Mutating a minibinder against a putative bacterial transcriptional regulator

This site posed a problem of mixed chemistry. Its helices presented tyrosine rings next to charged side chains, and the neighbouring strands and loop were rich in arginine and lysine. A binder had to cover nonpolar surface while still giving the polar groups suitable partners.

Target sequence: MSKLKPTNPDFLNGVPELLVLQLLARTPMHGYELVRSIARATDTQLEFGEGCIYPILHRLEREGLLAGETVQAGKRTRIVYRVTAAGLQRLAQSTSAWEAVVASVNRVLQGGGDADTAMA

Starting binder, 93 residues: SEDELEEALLELAKRIARQYLKKNGYLFPGLDPDQIYMEKTDFFMSAIEHIVANAPTLEDALAGADEMGEKHGISPELLAKIKELVTKMFAAR

Co-folded model of the target and the binder:
């Protein structure tokens, strides 16, 4: 995303959930680590604050797509989230949908198939 | 001691989380307030620990604290306490 003012969170609606599911499927994490992991994994091109991420975590847990486990970390209590079997199914569906969108957009931008549609 | 620093960090993070949720709790209707409070306490503890652990100098750690305070709307009173604790933690690392 290199751009003018119009690049905003609405353009990326749905992307934070996809990233949350993907990263937690690789490694269960607590919320702070997840926020940092998203920025790190996207080379800081996508950053979503805890104000965005924590509501997503709680919604996905309520929907049964994540499970939170309360654990003790030193003197504090922490919740570590993991993806459930239902969450893995959602991740697969969301990944397929994303790939279809990308392919569709790329066909327009590249003029489709093997033919170069020309033109700047 | 290090136990005293960790306890001070926990208590400060609880204050930050309470202030944050007073200002921003309306954004999270229907969520379990005890869970949110626990997670925000852990979030701010983790953030402060990260600032101290990764800053090359005390000046950088204090700049990190200023950035955190601005990003999360932390009051000047609490920010001053964060910087006092960061200074002590940095000296002890």
């Amino acid at each position: 995303m290199s751009k003018l003012k119009p690049t905003n969170p609405d353009f990326l609606n749905g992307v934070p959930e996809l990233l949350v599911l993907q990263l937690l499927a690789r490694t269960p994490m607590h919320g702070y680590e997840l926020v940092r992991s998203i920025a790190r994994a996207t080379d800081t091109q996508l950053e979503f604050g805890e104000g965005c991420i924590y509501p997503i975590l709680h919604r996905l847990e309520r929907e049964g797509l994540l499970a939170g486990e309360t654990v003790q970390a030193g003197k504090r209590t922490r919740i570590v989230y993991r993806v459930t079997a239902a969450g893995l199914q959602r991740l697969a569906q969301s990944t397929s949908a994303w790939e279809a969108v990308v392919a569709s957009v790329n066909r327009v931008l590249q003029g489709g198939g093997d033919a170069d549609t020309a033109m700047a | 001691s290090e136990d005293e620093l960790e306890e001070a960090l926990l208590e400060l993070a609880k204050r930050i989380a309470r202030q944050y949720l007073k200002k921003n709790g309306y954004l999270f209707p229907g969520l379990d307030p005890d869970q949110i409070y626990m997670e925000k306490t852990d979030f701010f503890m983790s953030a402060i620990e990260h600032i101290v652990a990764n800053a090359p100098t005390l000046e950088d750690a204090l700049a990190g604290a200023d950035e955190m305070g601005e990003k999360h709307g932390i009051s000047p009173e609490l920010l001053a306490k964060i910087k006092e604790l960061v200074t002590k933690m940095f000296a002890a690392r």

Every structure and binding effect described here was predicted by computation, and none was measured. Each candidate was made from, and compared with, the best design up to that point, called the template. Mutations always refer to the binder, which began by meeting the target mainly through helix 2.

Candidate 1 was L10M+D42N. L10, in helix 1, lay against target K75, while D42, in helix 2, hydrogen-bonded to target H30 and formed salt bridges with target R76 and R78. With both mutations made, predicted binding was severely compromised. No reliable bound arrangement emerged. Removing the charge that faced two arginines was a plausible cause, although L10M may have contributed.

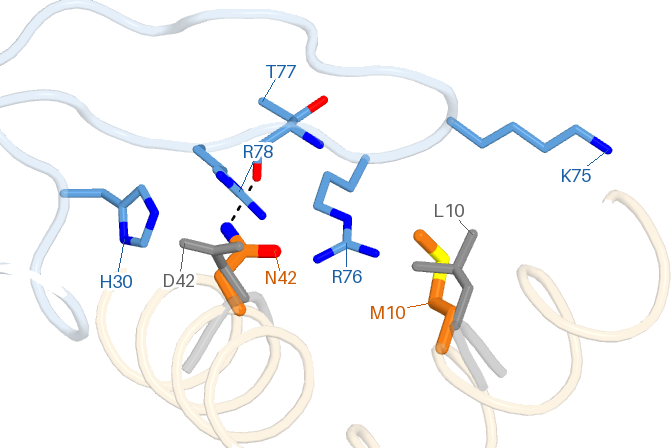
L10M+D42N near target H30, K75, R76 and R78, with old side chains gray, new ones orange and target residues blue. These views use one predicted model apiece and draw its polar contacts as dashes; some don't hold up in repeat predictions, and the text doesn't count them.

Candidate 2 was E49R+H50N, both in helix 2. E49 formed a salt bridge with target R76, and H50 touched target Y32 and hydrogen-bonded to target R36. Introduced into the template, the pair produced a large loss in predicted binding. The binder could not be placed with confidence. Arginine probably repelled target R76, and asparagine offered less surface than the histidine ring, but the two effects could not be separated.

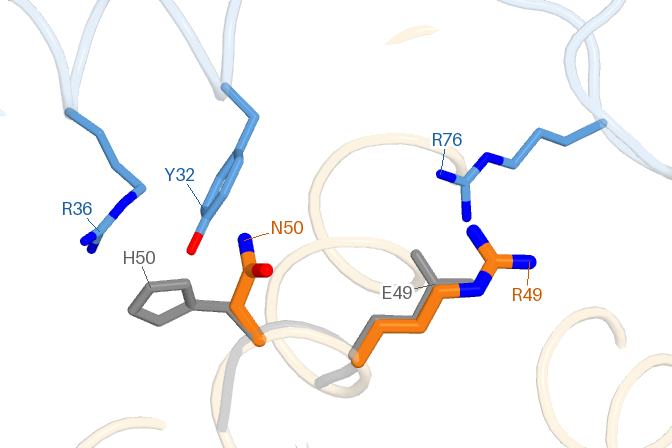
E49R+H50N laid onto the template's pose, with target Y32, R36 and R76.

Candidate 3 was E39K. E39, in helix 2, contacted target Y54, I79 and Y81 and hydrogen-bonded to target H58 and Y81. What the mutation did in the prediction was reduce binding drastically. Again no trustworthy complex was obtained. A carboxylate can accept hydrogen bonds from tyrosine and histidine, whereas a charged lysine only donates, so the loss probably reflected a mismatch with these partners.

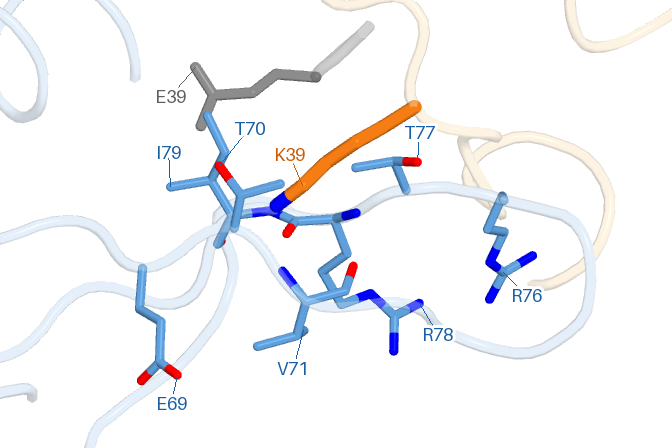
E39K laid onto the template's pose, with target residues including R76, T77, R78 and I79.

Candidate 4 was L31M. L31, in the loop before helix 2, rested against target H58. With methionine present, the binder's modelled hold on the target stayed about the same. M31 met the same histidine, suggesting that either nonpolar side chain could cover it. The template kept leucine.

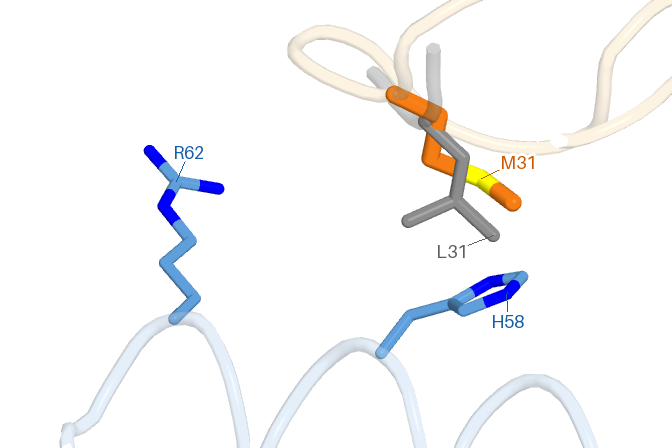
L31M beside target H58 and R62.

Candidate 5 was K40M. K40, in helix 2, only grazed target E50 and Y54. The variant's predicted affinity rose above the template's. M40 settled against both residues. Elsewhere, binder Y20 gained contact and a hydrogen bond with target E50, and binder L27 reached target G51. An uncharged side chain probably sat more easily against the tyrosine ring, since it carried no ammonium group that needed water. This candidate became the template.

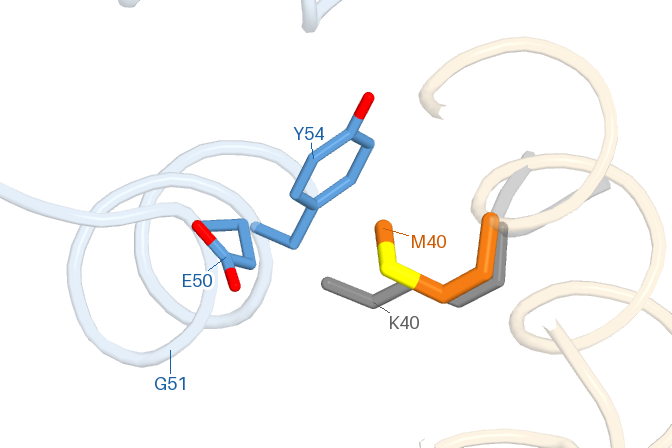
K40M with target E50, G51 and Y54.

Candidate 6 was K14Q. K14, in helix 1, had no persistent contact with the target. With this mutation made, predicted binding was essentially untouched. Q14 also stayed clear of the interface, which probably explained why losing the charge mattered little. The mutation was not kept.

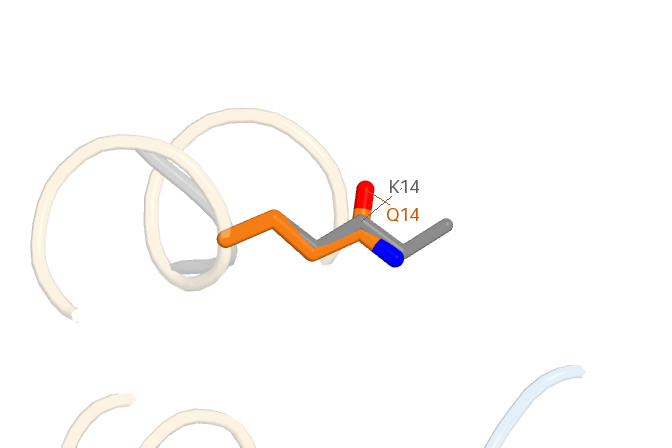
K14Q, with no target residue near enough to be drawn.

Candidate 7 was D42M+S46T, both in helix 2. D42 engaged target H30, R76 and R78, and S46 touched target Y32 and hydrogen-bonded to target R78. Introduced into the template, these mutations produced a large loss in computed binding. T46 preserved the serine's contacts. M42 lay along target R76, T77 and R78 without the salt bridges or hydrogen bond, and binder H50 lost contact with target Y32. As in candidate 1, the missing carboxylate was the likeliest cause, though neither candidate isolated it.

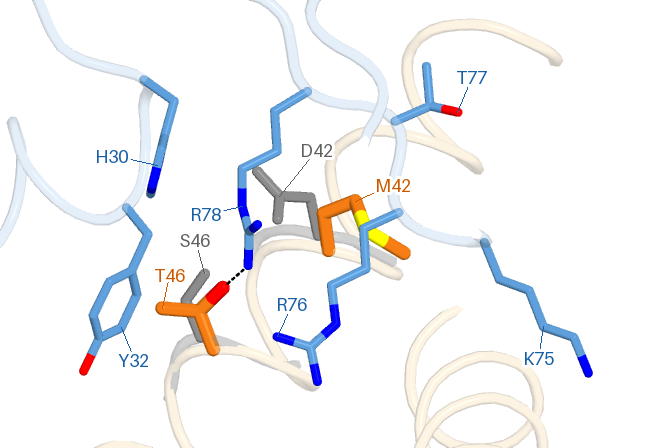
D42M+S46T with target H30, Y32, R76, T77 and R78.

Candidate 8 was E6R+E49Q. E6, in helix 1, only brushed target A73 in this template, while E49 was paired with target R76. The predicted effect was to reduce binding sharply. The model gave no dependable placement for the binder. Removing two negative charges and adding a positive one probably suited the basic stretch around target K75 and R76 poorly, but neither mutation could be blamed alone.

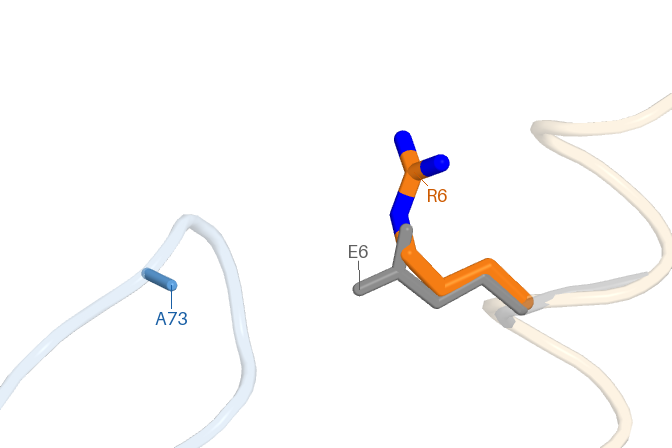
E6R laid onto the template's pose, near target A73.

Candidate 9 was E39M+F43S, both in helix 2. E39 hydrogen-bonded to target H58 and Y81 and touched target Y54 and I79, while F43 lay against target Y32, E50 and Y54. With both mutations present, the modelled hold loosened greatly. M39 touched only target Y54, and S43 hydrogen-bonded to that same residue. The binder shifted, and its Y20 moved from target E50 to target G51, C52 and P55. Losing an aromatic ring and a polar anchor together probably left helix 2 poorly seated.

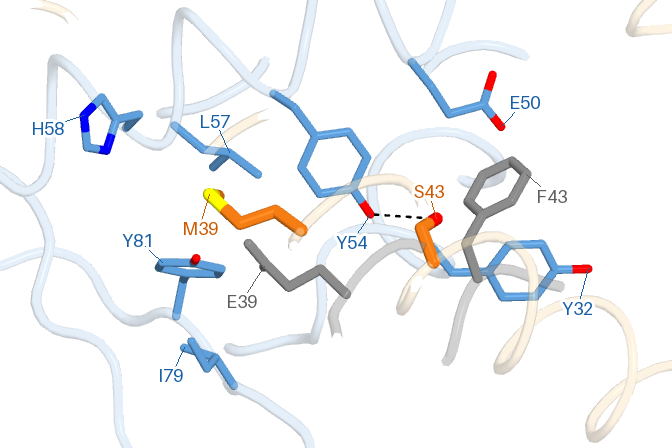
E39M+F43S with target Y32, E50, Y54, H58, I79 and Y81.

Candidate 10 was P29A+Y37F. Neither P29, in the loop after helix 1, nor Y37, in helix 2, made lasting contact with the target. The variant's predicted affinity exceeded the template's. A29 and F37 also stayed off the target, but contacts appeared from binder E7 to target K75, binder I36 to target H58, and binder Q35 to target Y81, the last a hydrogen bond. Binder F28 lost contact with target Y54. The gain was presumably indirect, perhaps through loop geometry or internal packing, and could not be assigned to either mutation. This candidate became the template, carrying K40M+P29A+Y37F.

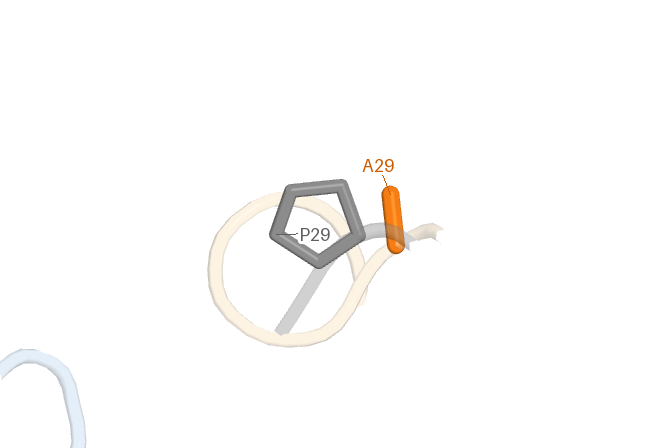
P29A, with no target residue within drawing range.

Candidate 11 was Y20N. Y20, in helix 1, lay against target E50 and hydrogen-bonded to it. Once asparagine was in place, predicted binding was badly compromised. N20 touched target G51 instead, and binder D3 and E6 lost their interactions with target K75. New contacts from binder G30 to target R62 and binder F43 to target V35 did not compensate. Asparagine was probably too short to reach the glutamate and support helix 1 as tyrosine had.

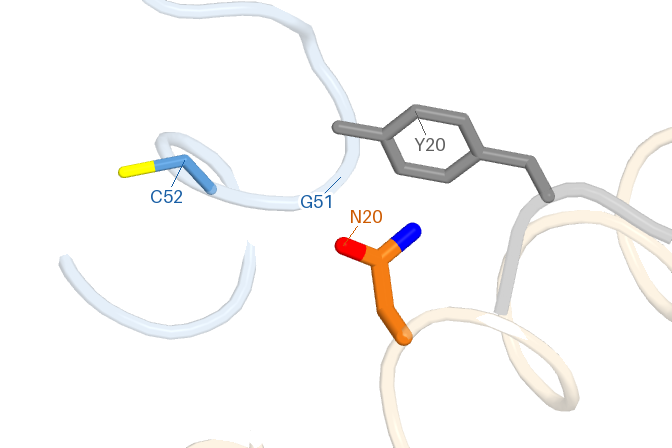
Y20N near target G51 and C52, with the old binder laid onto the new pose.

Candidate 12 was L27K. L27, late in helix 1, made only glancing contact with target G51 and P55. Introduced into the template, lysine produced no net change in predicted binding. K27 skimmed the same residues, so the position was probably exposed enough to tolerate a charge. Leucine was retained.

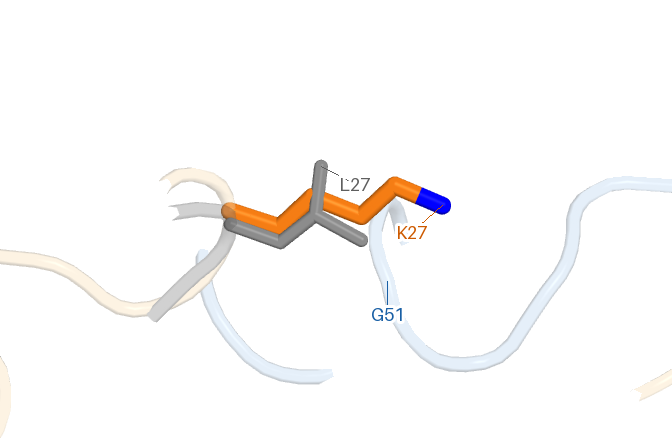
L27K near target G51.

Candidate 13 was Q35N. Q35, in helix 2, hydrogen-bonded to target H58 and Y81 and contacted target H58 and I79. In the prediction, the mutation left binding much as it was. The shorter N35 lost both hydrogen bonds and only just reached target H58 and I79, while binder I36 came away from target H58. These interactions apparently added little, perhaps because water could replace them. The template kept glutamine.

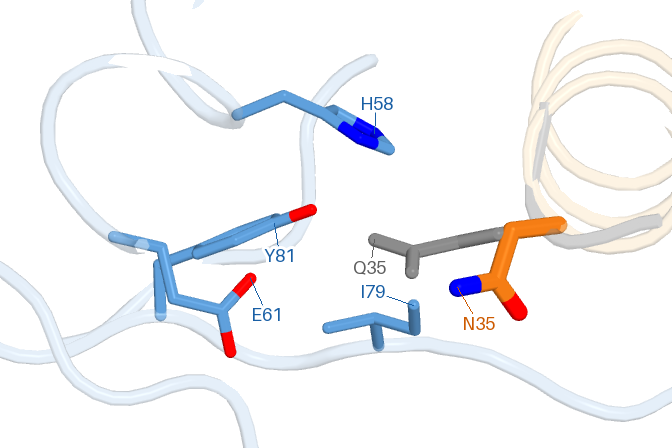
Q35N with target H58, E61, I79 and Y81.

Candidate 14 was E39Y+F43W. E39 held its hydrogen bonds to target H58 and Y81, and F43 contacted target Y32, E50 and Y54. With the two larger side chains present, the computed hold loosened greatly. W43 added contacts with target G31 and V35. Y39 kept a hydrogen bond to target Y81, but both it and binder Q35 lacked one to target H58, and binder D3 lost its salt bridge with target K75. The extra bulk may have disturbed the polar contacts, and covering more of the target did not make up for that.

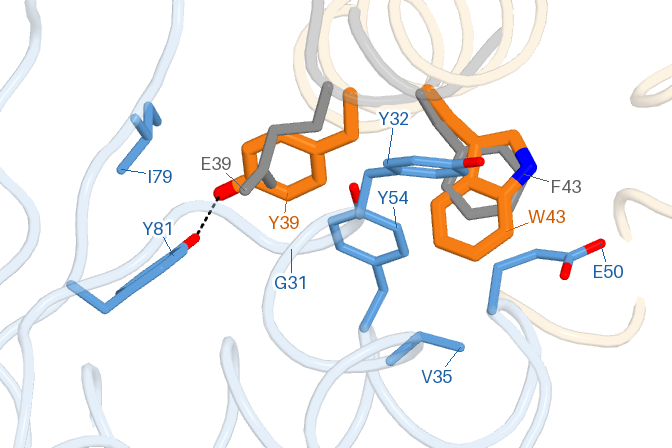
E39Y+F43W with target G31, Y32, V35, E50, Y54, I79 and Y81.

Candidate 15 was E6W+A47F. E6 now lay against target K75 and hydrogen-bonded to its backbone, while A47, in helix 2, touched target Y32. The variant's predicted affinity sank below the template's. W6 contacted target K75 and R76 without that hydrogen bond, and F47 gained no new partner. Binder E7 lost contact with target K75, and binder Q35 and E39 each lost an interaction with target Y81. Either ring might have nudged the binder out of its fit.

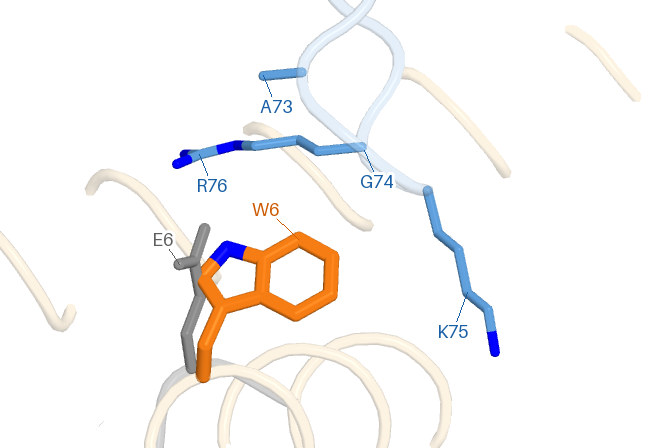
E6W with target A73, G74, K75 and R76.

Candidate 16 was M40K, restoring the original residue. M40 lay against target E50 and Y54. With the reversion made, predicted binding was compromised. K40 contacted both residues too, while binder I36 lost target H58 and binder F43 gained target V35. These contacts did little to explain the loss, but the result agreed with candidate 5 and suggested a cost for holding a charge against the tyrosine.

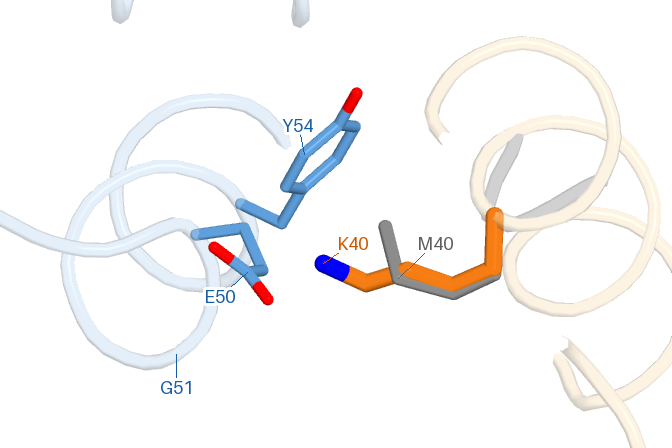
M40K beside target E50, G51 and Y54.

Candidate 17 was E39F+M40L. E39 bridged target H58 and Y81, and M40 touched target E50 and Y54. Introduced into the template, the pair produced a loss in predicted binding. F39 contacted target G31, Y54 and L57 with no hydrogen bonds, L40 reached only target E50, and binder Q35 lost target H58 and I79. The loss was milder than with the other replacements of E39, possibly because new nonpolar contacts partly offset it, though the leucine's share was unknown.

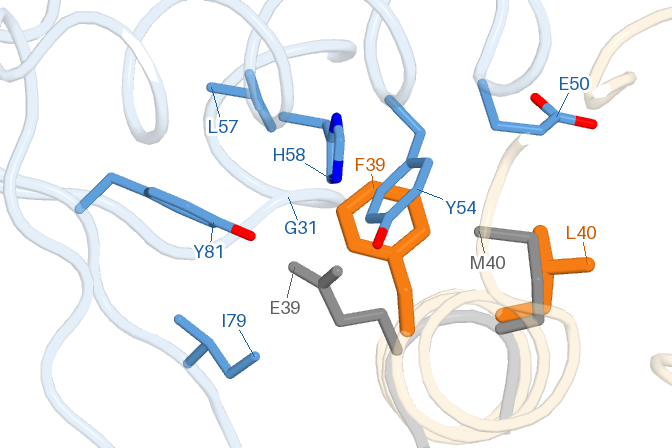
E39F+M40L with target G31, E50, Y54, L57, H58, I79 and Y81.

Candidate 18 was F43S. The F43 ring lay among target Y32, E50 and Y54. What serine did in the prediction was reduce binding steeply. S43 retained only target Y54, to which it hydrogen-bonded. The binder moved, its Y20 met target G51, C52 and P55, and its D3 and E6 let go of target K75. This resembled candidate 9 and showed that F43S alone was enough for a large predicted loss, probably because a small polar group could not fill the ring's space.

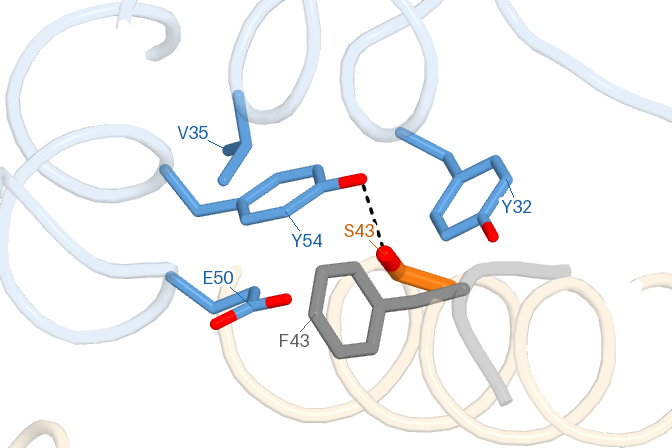
F43S with target Y32, V35, E50 and Y54.

The best design overall was candidate 10, carrying P29A+Y37F+K40M. Its interface was modelled with confidence, and its predicted binding was far better than the starting binder's.

Final binder: SEDELEEALLELAKRIARQYLKKNGYLFAGLDPDQIFMEMTDFFMSAIEHIVANAPTLEDALAGADEMGEKHGISPELLAKIKELVTKMFAAR

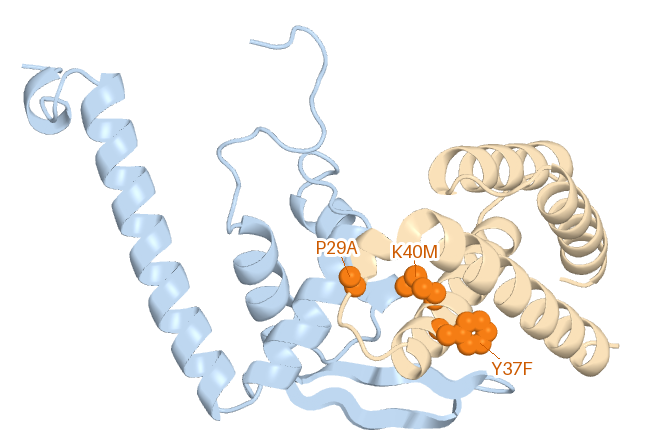
The final complex, with the target pale blue, the binder pale orange and side chains that differ from the start as orange spheres.

The predictions favored a nonpolar centre on helix 2 with well-matched polar groups around it. The clearest preferences, each tested by a single mutation, were binder F43 among target Y32, E50 and Y54, binder E39 accepting hydrogen bonds from target H58 and Y81, binder Y20 reaching target E50, and methionine over lysine at binder position 40, against target Y54.

They also favored acidic side chains facing the target's basic stretch, with binder D42 and E49 at the arginines and binder E6 at target K75, although that evidence came only from paired mutations. Binder A29 and F37 helped as a pair from outside the interface, while binder positions 14, 27, 31 and 35 tolerated the one replacement tried at each. The changes to avoid were shrinking binder Y20 or F43, reversing the charge of binder E39, stripping carboxylates from opposite the target's arginines, and adding bulky rings at the expense of hydrogen bonds.